A phenylalanine on a loop of the target, a peptidylprolyl isomerase, lies among several heavy-chain side chains of the antibody Fv examined here. All structures are modelled, and computation rather than experiment decides whether a mutation strengthens binding, weakens it or leaves it alone.

Target: MGVQREILRMGNGKDHPKPGDPVELNYTGYLYDESNPDHHKGKEFDSSKRQGPLKATIGTGDVIRGWDEGVPQMTLGEKAILTMSGDYAYGEKGFPGLIPPNASLVFEVELLKIRNQCI

Starting Fv: VH: EVQLVESGAEVKKPGSSVKVSCKASGDNFYRSMYSWVRQAPGQGLEWMGGIILAYDLLNYAQKFQGRVTITADESTSTAYMELSSLRSEDTAVYYCARKPLSRSEDALSIFAMDVWGQGTTVTVSS VL: QSALTQPASVSGSLGQSVTISCTGSSSNIGRYDGVSWYQQHPGKAPNLMIYDSTRQSGVSNRFSGSKSGNTASLTISGLQAEDEADYYCSSVTLSGIVVFGGGTKLTVL

Computed backbone of the complex, before any changes:
């Protein structure tokens, strides 16, 4: 049902990305697993660990809808869990062989930079 | 500019194995799908399998399951395909091909193949 | 026995248009938009012309792709001699397996 945010570590409480802002993020993406008590993190399918922070533009469709709607709720320096329904992620098509149709996803996301600002 | 350079032609006996290499340059190798496609003489294209390191994803066409092994070495930007228990009908040109992940296209674009190697001829004869 | 069915051959005269069909099923072409078309000249590797309904960079606007239901079509207008080649369609299945059509030989008369 959309995207829900749970804060793991507070950011600065004031600076949010706006539509069109470049951001830098650390993330790890998981399939949703209702049975896993650790924030329902299922199988990991992607992360920023190997190649460093993702640079993206928020609010423009450059990323999946759950990020476009969830990341603007975060403040600079925040780490959060974003849990999203399939229609906010890869939808009916999924990603063949990796993400099933209509799969819900869990992301652990850290907002490192908004435009030129960082902590 | 991305380029794929495959290893040289091979002549093999039935029952043996062949391992073809595909060295990529100019690519984000970790976040690209590397596929292997073969073409027997006078025949069509046949997808064998593909690998994406970033997702730890490795898919094989059912026809080749159990005989084909696809690997990739990020440190050398080289993909490999090994086909075991060779038969005369495995005589073909073996292509590597790739497509990078793109945020500007839908996720399914990864299953196209926009850059191809020149092909490796493998001949299986007694 | 290709998962995607193409006519074995088509022909057209210089300056005419031809259409090559590619018929699959609801588990591939009918499910996903990303049908791709490849051109292959003799002795050469295939060349991606169209994917996901979009021409590859440098591909002439004489080439266009479309899809309806389980059938994709490649249309080549204003036929030229260099268009004489083999043409393959491809699609993906739910399990992430790529499938090709059997190929169509285009002869330019």
């Amino acid at each position: 049902m959309g995207v829900q945010r749970e804060i793991l570590r507070m950011g600065n409480g004031k600076d949010h990305p706006k539509p069109g802002d470049p951001v830098e993020l650390n993330y790890t993406g998981y399939l949703y697993d209702e049975s896993n008590p650790d924030h329902h993190k299922g199988k990991e399918f992607d992360s920023s660990k190997r190649q460093g922070p993702l640079k993206a533009t928020i609010g423009t469709g450059d990323v999946i809808r759950g990020w476009d709607e969830g990341v603007p709720q975060m403040t600079l320096g925040e780490k959060a869990i974003l849990t999203m329904s399939g229609d906010y992620a890869y939808g009916e098509k999924g990603f063949p062989g990796l993400i099933p149709p209509n799969a819900s996803l869990v992301f652990e996301v850290e907002l490192l930079k908004i435009r030129n600002q960082c902590i | 500019e991305v380029q794929l350079v495959e290893s040289g032609a091979e002549v093999k006996k039935p029952g043996s194995s062949v391992k073809v290499s595909c060295k990529a340059s100019g690519d984000n190798f970790y976040r690209s799908m590397y596929s292997w496609v073969r073409q027997a003489p006078g025949q069509g294209l046949e997808w064998m399998g593909g690998i994406i390191l970033a997702y730890d994803l490795l898919n094989y066409a059912q026809k080749f399951q159990g005989r084909v092994t696809i690997t990739a070495d990020e440190s050398t930007s080289t993909a490999y395909m090994e086909l075991s228990s060779l038969r005369s009908e495995d005589t073909a040109v073996y292509y590597c091909a790739r497509k990078p992940l793109s945020r500007s296209e839908d996720a399914l674009s990864i299953f196209a193949m926009d850059v191809w190697g020149q092909g490796t001829t493998v001949t299986v004869s007694s | 026995q290709s998962a995607l069915t193409q006519p074995a051959s088509v022909s057209g005269s210089l300056g005419q248009s031809v259409t090559i069909s590619c018929t699959g099923s609801s588990s591939n072409i009918g499910r996903y938009d990303g049908v791709s078309w490849y051109q292959q000249h003799p002795g050469k590797a295939p060349n991606l012309m169209i994917y996901d309904s979009t021409r590859q960079s440098g591909v002439s606007n004489r080439f266009s792709g479309s899809k309806s239901g389980n059938t994709a079509s490649l249309t080549i207008s204003g036929l030229q001699a260099e268009d004489e080649a083999d043409y393959y369609c491809s699609s993906v299945t739910l399990s992430g397996i790529v499938v090709f059509g059997g190929g169509t030989k285009l002869t330019v008369l």

That phenylalanine is F95. Target residues carry no prefix, while H: and L: mark the antibody's heavy and light chains, each numbered sequentially. Every variant is made from, and compared with, the best design so far, called the parent.

Q: In CDR-H3, H:R103 forms a salt bridge with D62 and hydrogen-bonds to the K55 backbone. In CDR-L3, L:G96 grazes P96 and G97. What does H:R103H + L:G96T do?

A: It is expected to hurt. The histidine lies against Y27 and L54, hydrogen-bonds to Y27 and pairs backbones with I64, but the salt bridge is gone. The threonine finds no lasting contact, H:F111 leaves F95, and L:Y32 and L:V92 leave P96. Either mutation could be responsible.

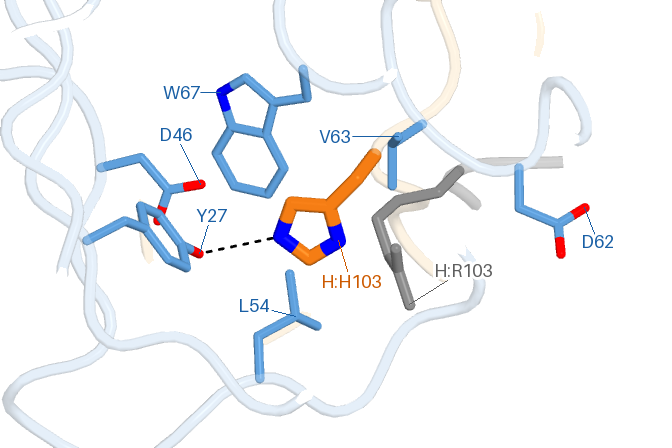
H:R103H near Y27, L54 and D62, with the old binder laid onto the new pose, the old side chain gray, the new one orange and target residues blue. Each close-up shows one of several predicted models, with close polar atoms joined by dashes; some don't hold up in repeat predictions, and the text doesn't count them.

Q: H:E105 in CDR-H3 has no stable partner, while L:L94 in CDR-L3 touches P101 and shares a backbone hydrogen bond with G97. How does H:E105R + L:L94S fare?

A: The pair is expected to help and becomes the parent. The arginine only brushes I64 and R65, and the serine only brushes P96 and G97, so the contacts do not explain the gain.

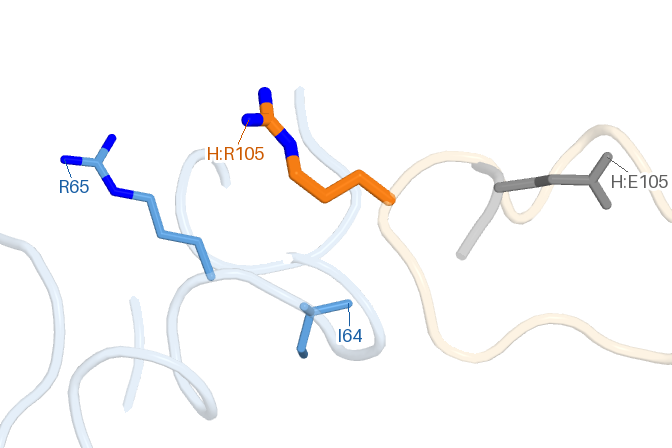
H:E105R beside I64 and R65, with the old binder laid onto the new pose.

Q: H:Y30 in CDR-H1 rests against R50 and Q51. What follows from H:Y30R?

A: This mutation is expected to hurt. The arginine still meets R50, but places positive charge beside positive charge, a likely source of repulsion. H:N28 also loses its hydrogen bond to Q51, although H:R31 now touches that residue.

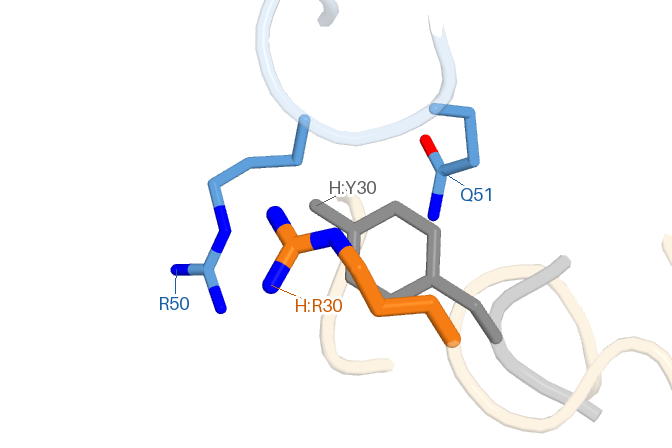
H:Y30R beside R50 and Q51.

Q: L:G96 lies just within reach of P96 and G97. What about L:G96N alone?

A: It is expected to hurt, even though the asparagine contacts P96 and hydrogen-bonds to the G97 backbone. H:L57 parts from L98, and L:V92 from P96. The earlier threonine variant also lost that L:V92 contact, suggesting that a side chain here disturbs how the target loop sits.

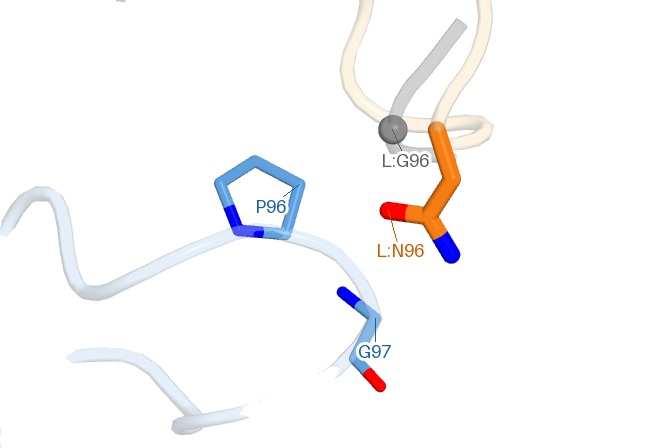
L:G96N next to P96 and G97.

Q: H:Y55 in CDR-H2 lies against D46, F95 and L98, and H:A107 in CDR-H3 against Y90 and F95. What happens with H:Y55M + H:A107F?

A: Binding is expected to stay about the same, and the parent is kept. Each new side chain retains its predecessor's partners. Both positions may accept other hydrophobic groups, though a gain at one could mask a loss at the other.

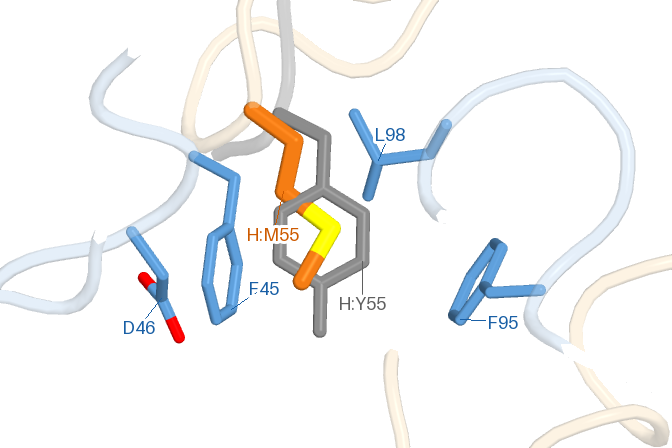
H:Y55M among F45, D46, F95 and L98.

Q: H:N28 in CDR-H1 hydrogen-bonds to Q51. How does H:N28I compare?

A: Isoleucine is expected to hurt. It makes no steady contact, and H:L57 slips off L98. The probable cost is the bond to Q51, which an amide can form and a hydrocarbon side chain cannot.

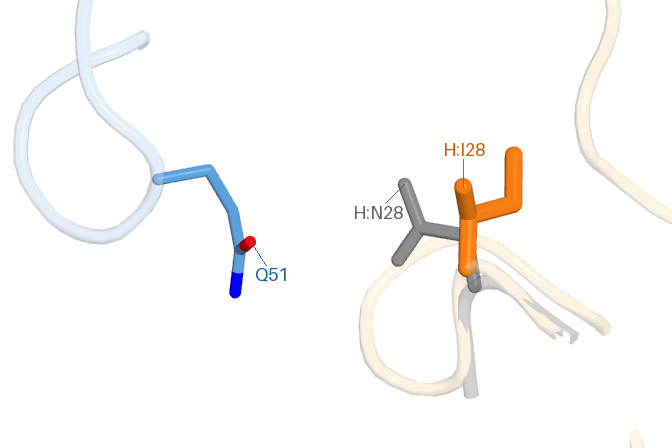
H:N28I near Q51.

Q: H:A54 in CDR-H2 skims F45, and L:R31 in CDR-L1 skims E92, K93 and P101. What is the effect of H:A54P + L:R31Y?

A: Together they are expected to hurt. The proline just reaches F45 and D46, while the tyrosine leans on K93, bonds to it through its own backbone and hydrogen-bonds to the E92 backbone. L:S94 gains a backbone bond with G97. Elsewhere, D46 trades H:R31 for H:R103, Q51 trades H:N28 for H:E74, and H:L57 loses L98. This rearrangement may cost more than the new bonds return.

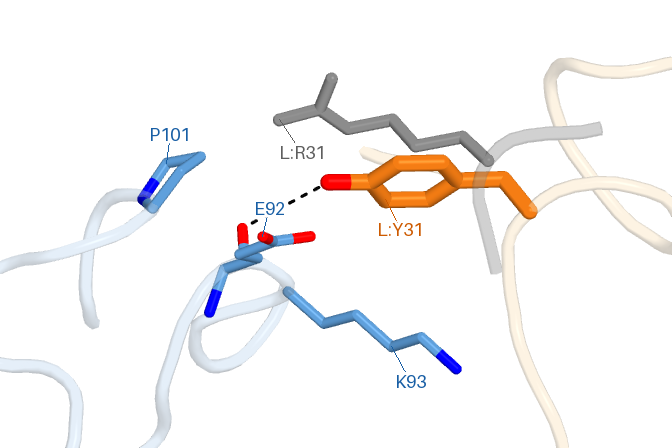
L:R31Y with E92, K93 and P101.

Q: H:R105 lightly touches I64 and R65, as L:S94 does P96 and G97. Where does H:R105P + L:S94L lead?

A: The combination is expected to be neutral, so the parent stands. Proline settles against V63, and the restored leucine regains P101 and the backbone bond with G97. H:F111 loses F95, which may offset those additions.

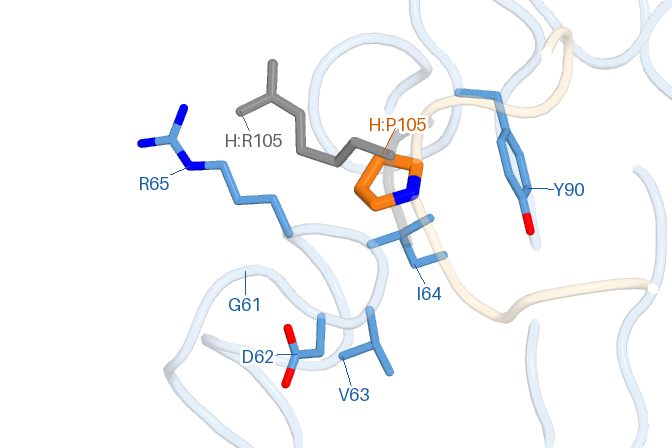
H:R105P near V63, I64 and R65.

Q: In the current parent's model, H:R103 hydrogen-bonds to Y27, touches L54 and pairs backbones with I64. What does H:R103Y do?

A: It is expected to help, and it is carried forward. Tyrosine keeps all those interactions and also packs against Y27. Its rigid ring probably fills this hydrophobic spot better than a flexible, charged chain, while still offering a polar tip.

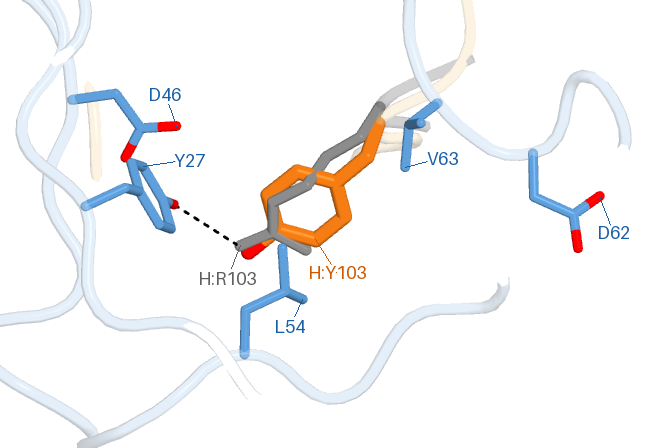
H:R103Y among Y27, D46, L54, D62 and V63.

Q: H:Y55 contacts D46, F95 and L98, and H:Y103 engages Y27, L54 and I64. How does H:Y55F + H:Y103L perform?

A: This variant is expected to hurt. Phenylalanine keeps the same neighbours. Leucine holds L54 and the I64 backbone bond but gives up Y27, and H:S104 stops packing against D62. Losing Y27 is the likelier cause, although the missing hydroxyl at H:55 may contribute.

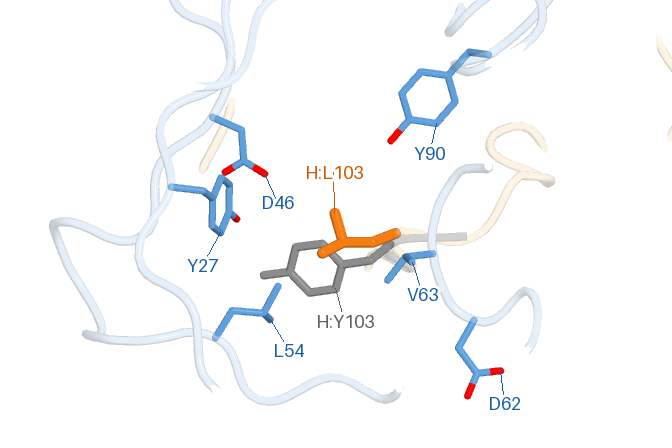
H:Y103L with Y27, L54 and D62.

Q: L:S95 in CDR-L3 makes glancing contact with G97. What comes of L:S95V?

A: No real change is expected, and the mutation is not kept. Valine only grazes P96 and G97, perhaps too peripheral to matter. H:R105 gains a hydrogen bond to the D87 backbone, while H:S104 loses its packing against D62.

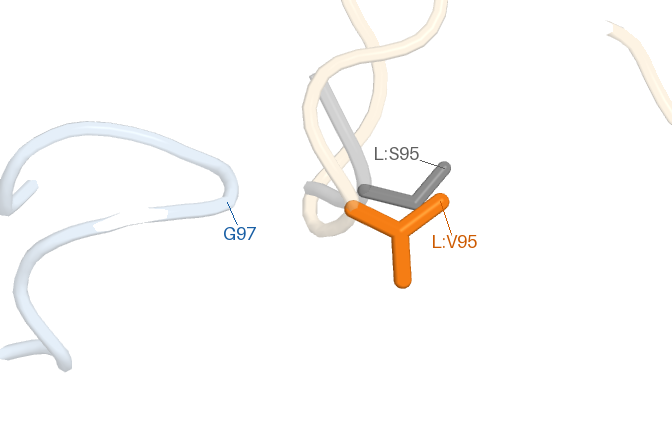
L:S95V beside G97.

Q: H:S102 in CDR-H3 has no steady hold on the target, whereas its neighbour H:Y103 meets Y27, L54 and I64. What about H:S102G + H:Y103L?

A: It is expected to hurt badly. Glycine adds no contact, leucine retains only L54, and the packing of H:S104 against D62 disappears. Unlike the previous leucine variant, this one also loses the I64 backbone bond. Glycine may loosen a loop already deprived of its aromatic anchor.

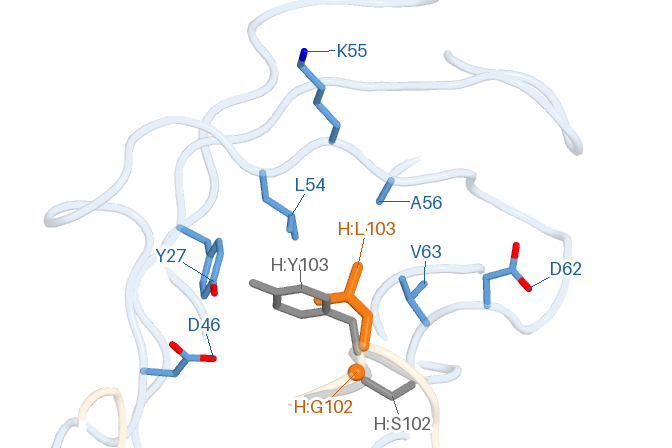
H:S102G + H:Y103L near Y27, L54 and D62.

Q: H:I110 in CDR-H3 sits against F95, and L:Y32 in CDR-L1 against K93 and P96. How does H:I110A + L:Y32N turn out?

A: These mutations are expected to help, giving a new parent. Alanine still touches F95, and H:I52 in CDR-H2 now joins it. The asparagine has no lasting contact, and H:S104 no longer packs against D62. Smaller side chains may let the F95 loop settle closer to the heavy chain, but neither mutation can be credited alone.

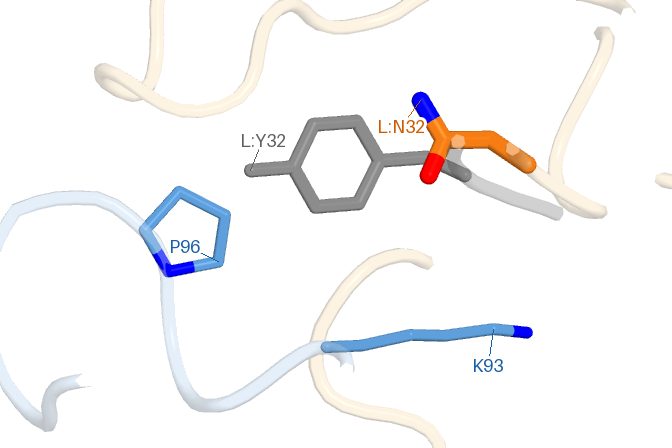
L:Y32N near K93 and P96.

Q: H:N28 still bonds to Q51, and H:Y55 still lies against D46, F95 and L98. What happens with H:N28G + H:Y55Q?

A: The pair is expected to hurt a great deal. Glycine loses Q51, which H:R31 now touches. Glutamine keeps the tyrosine's partners and adds F45, but H:A110 loses F95. A polar amide probably suits this largely hydrophobic patch poorly, compounding the missing hydrogen bond.

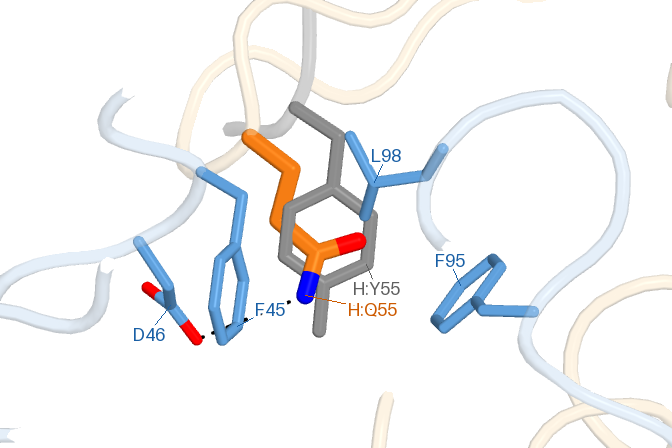
H:Y55Q among F45, D46, F95 and L98.

Q: With H:N28 bonded to Q51 and H:A107 resting on Y90 and F95, what does H:N28Q + H:A107Y bring?

A: It is expected to hurt. The tyrosine keeps both partners and hydrogen-bonds to the Y90 and G94 backbones, while H:R31, H:S104 and H:R105 gain packing against Q51, D62 and R65, respectively. Glutamine, however, fails to hold Q51. Its extra length may misplace the amide, though a cost from the bulky tyrosine cannot be excluded.

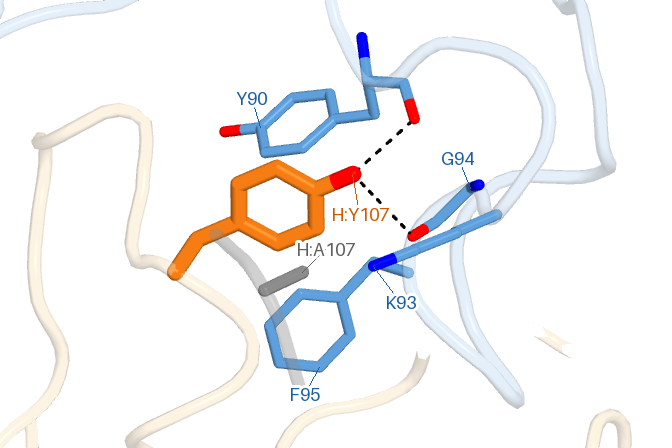
H:A107Y with Y90, K93, G94 and F95.

Q: Which design comes out best?

A: It carries H:R103Y + H:E105R + H:I110A + L:Y32N + L:L94S. It is predicted to bind far better than the starting Fv, and its interface is modelled with confidence.

Final Fv: VH: EVQLVESGAEVKKPGSSVKVSCKASGDNFYRSMYSWVRQAPGQGLEWMGGIILAYDLLNYAQKFQGRVTITADESTSTAYMELSSLRSEDTAVYYCARKPLSYSRDALSAFAMDVWGQGTTVTVSS VL: QSALTQPASVSGSLGQSVTISCTGSSSNIGRNDGVSWYQQHPGKAPNLMIYDSTRQSGVSNRFSGSKSGNTASLTISGLQAEDEADYYCSSVTSSGIVVFGGGTKLTVL

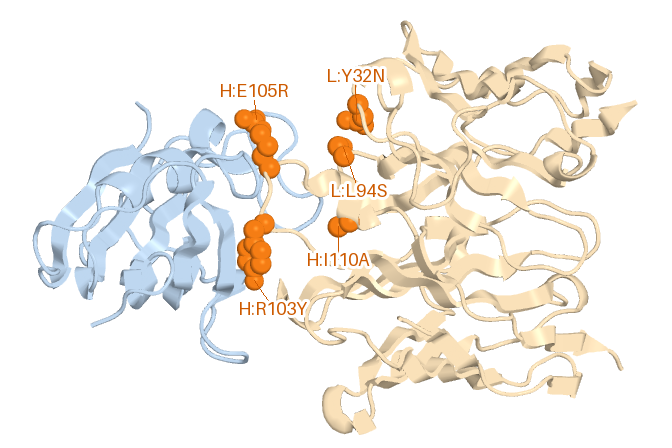
The whole final complex, with the target pale blue, the binder pale orange and side chains that differ from the start as orange spheres.

Q: What does this target want from a binder?

A: The predictions favor a hydrophobic cradle for F95, built from H:I52, H:Y55, H:L101, H:A107, H:A110 and H:F111, with H:L108 covering K93 and P96. A large, mostly nonpolar side chain seems to suit H:55, while the smaller residues at H:110 and L:32 are favored as a pair. The clearest single gain is tyrosine at H:103, which packs against Y27 and L54, hydrogen-bonds to Y27 and keeps its backbone paired with I64.

Around this core, the favored design has asparagine at H:28 bonding to Q51 and tyrosine at H:30 against R50 and Q51. Complementary charges link H:R31 to D46, framework residue H:E74 to R50, and L:D33 to K93.

The predictions argue against placing positive charge beside R50, replacing H:N28 or adding a side chain at L:G96. Leucine at H:103, glycine at H:102 and glutamine at H:55 also look unfavorable, though each appears only alongside another mutation. New contacts alone are a poor guide, since several variants add hydrogen bonds, lose established interactions and are predicted to bind less well.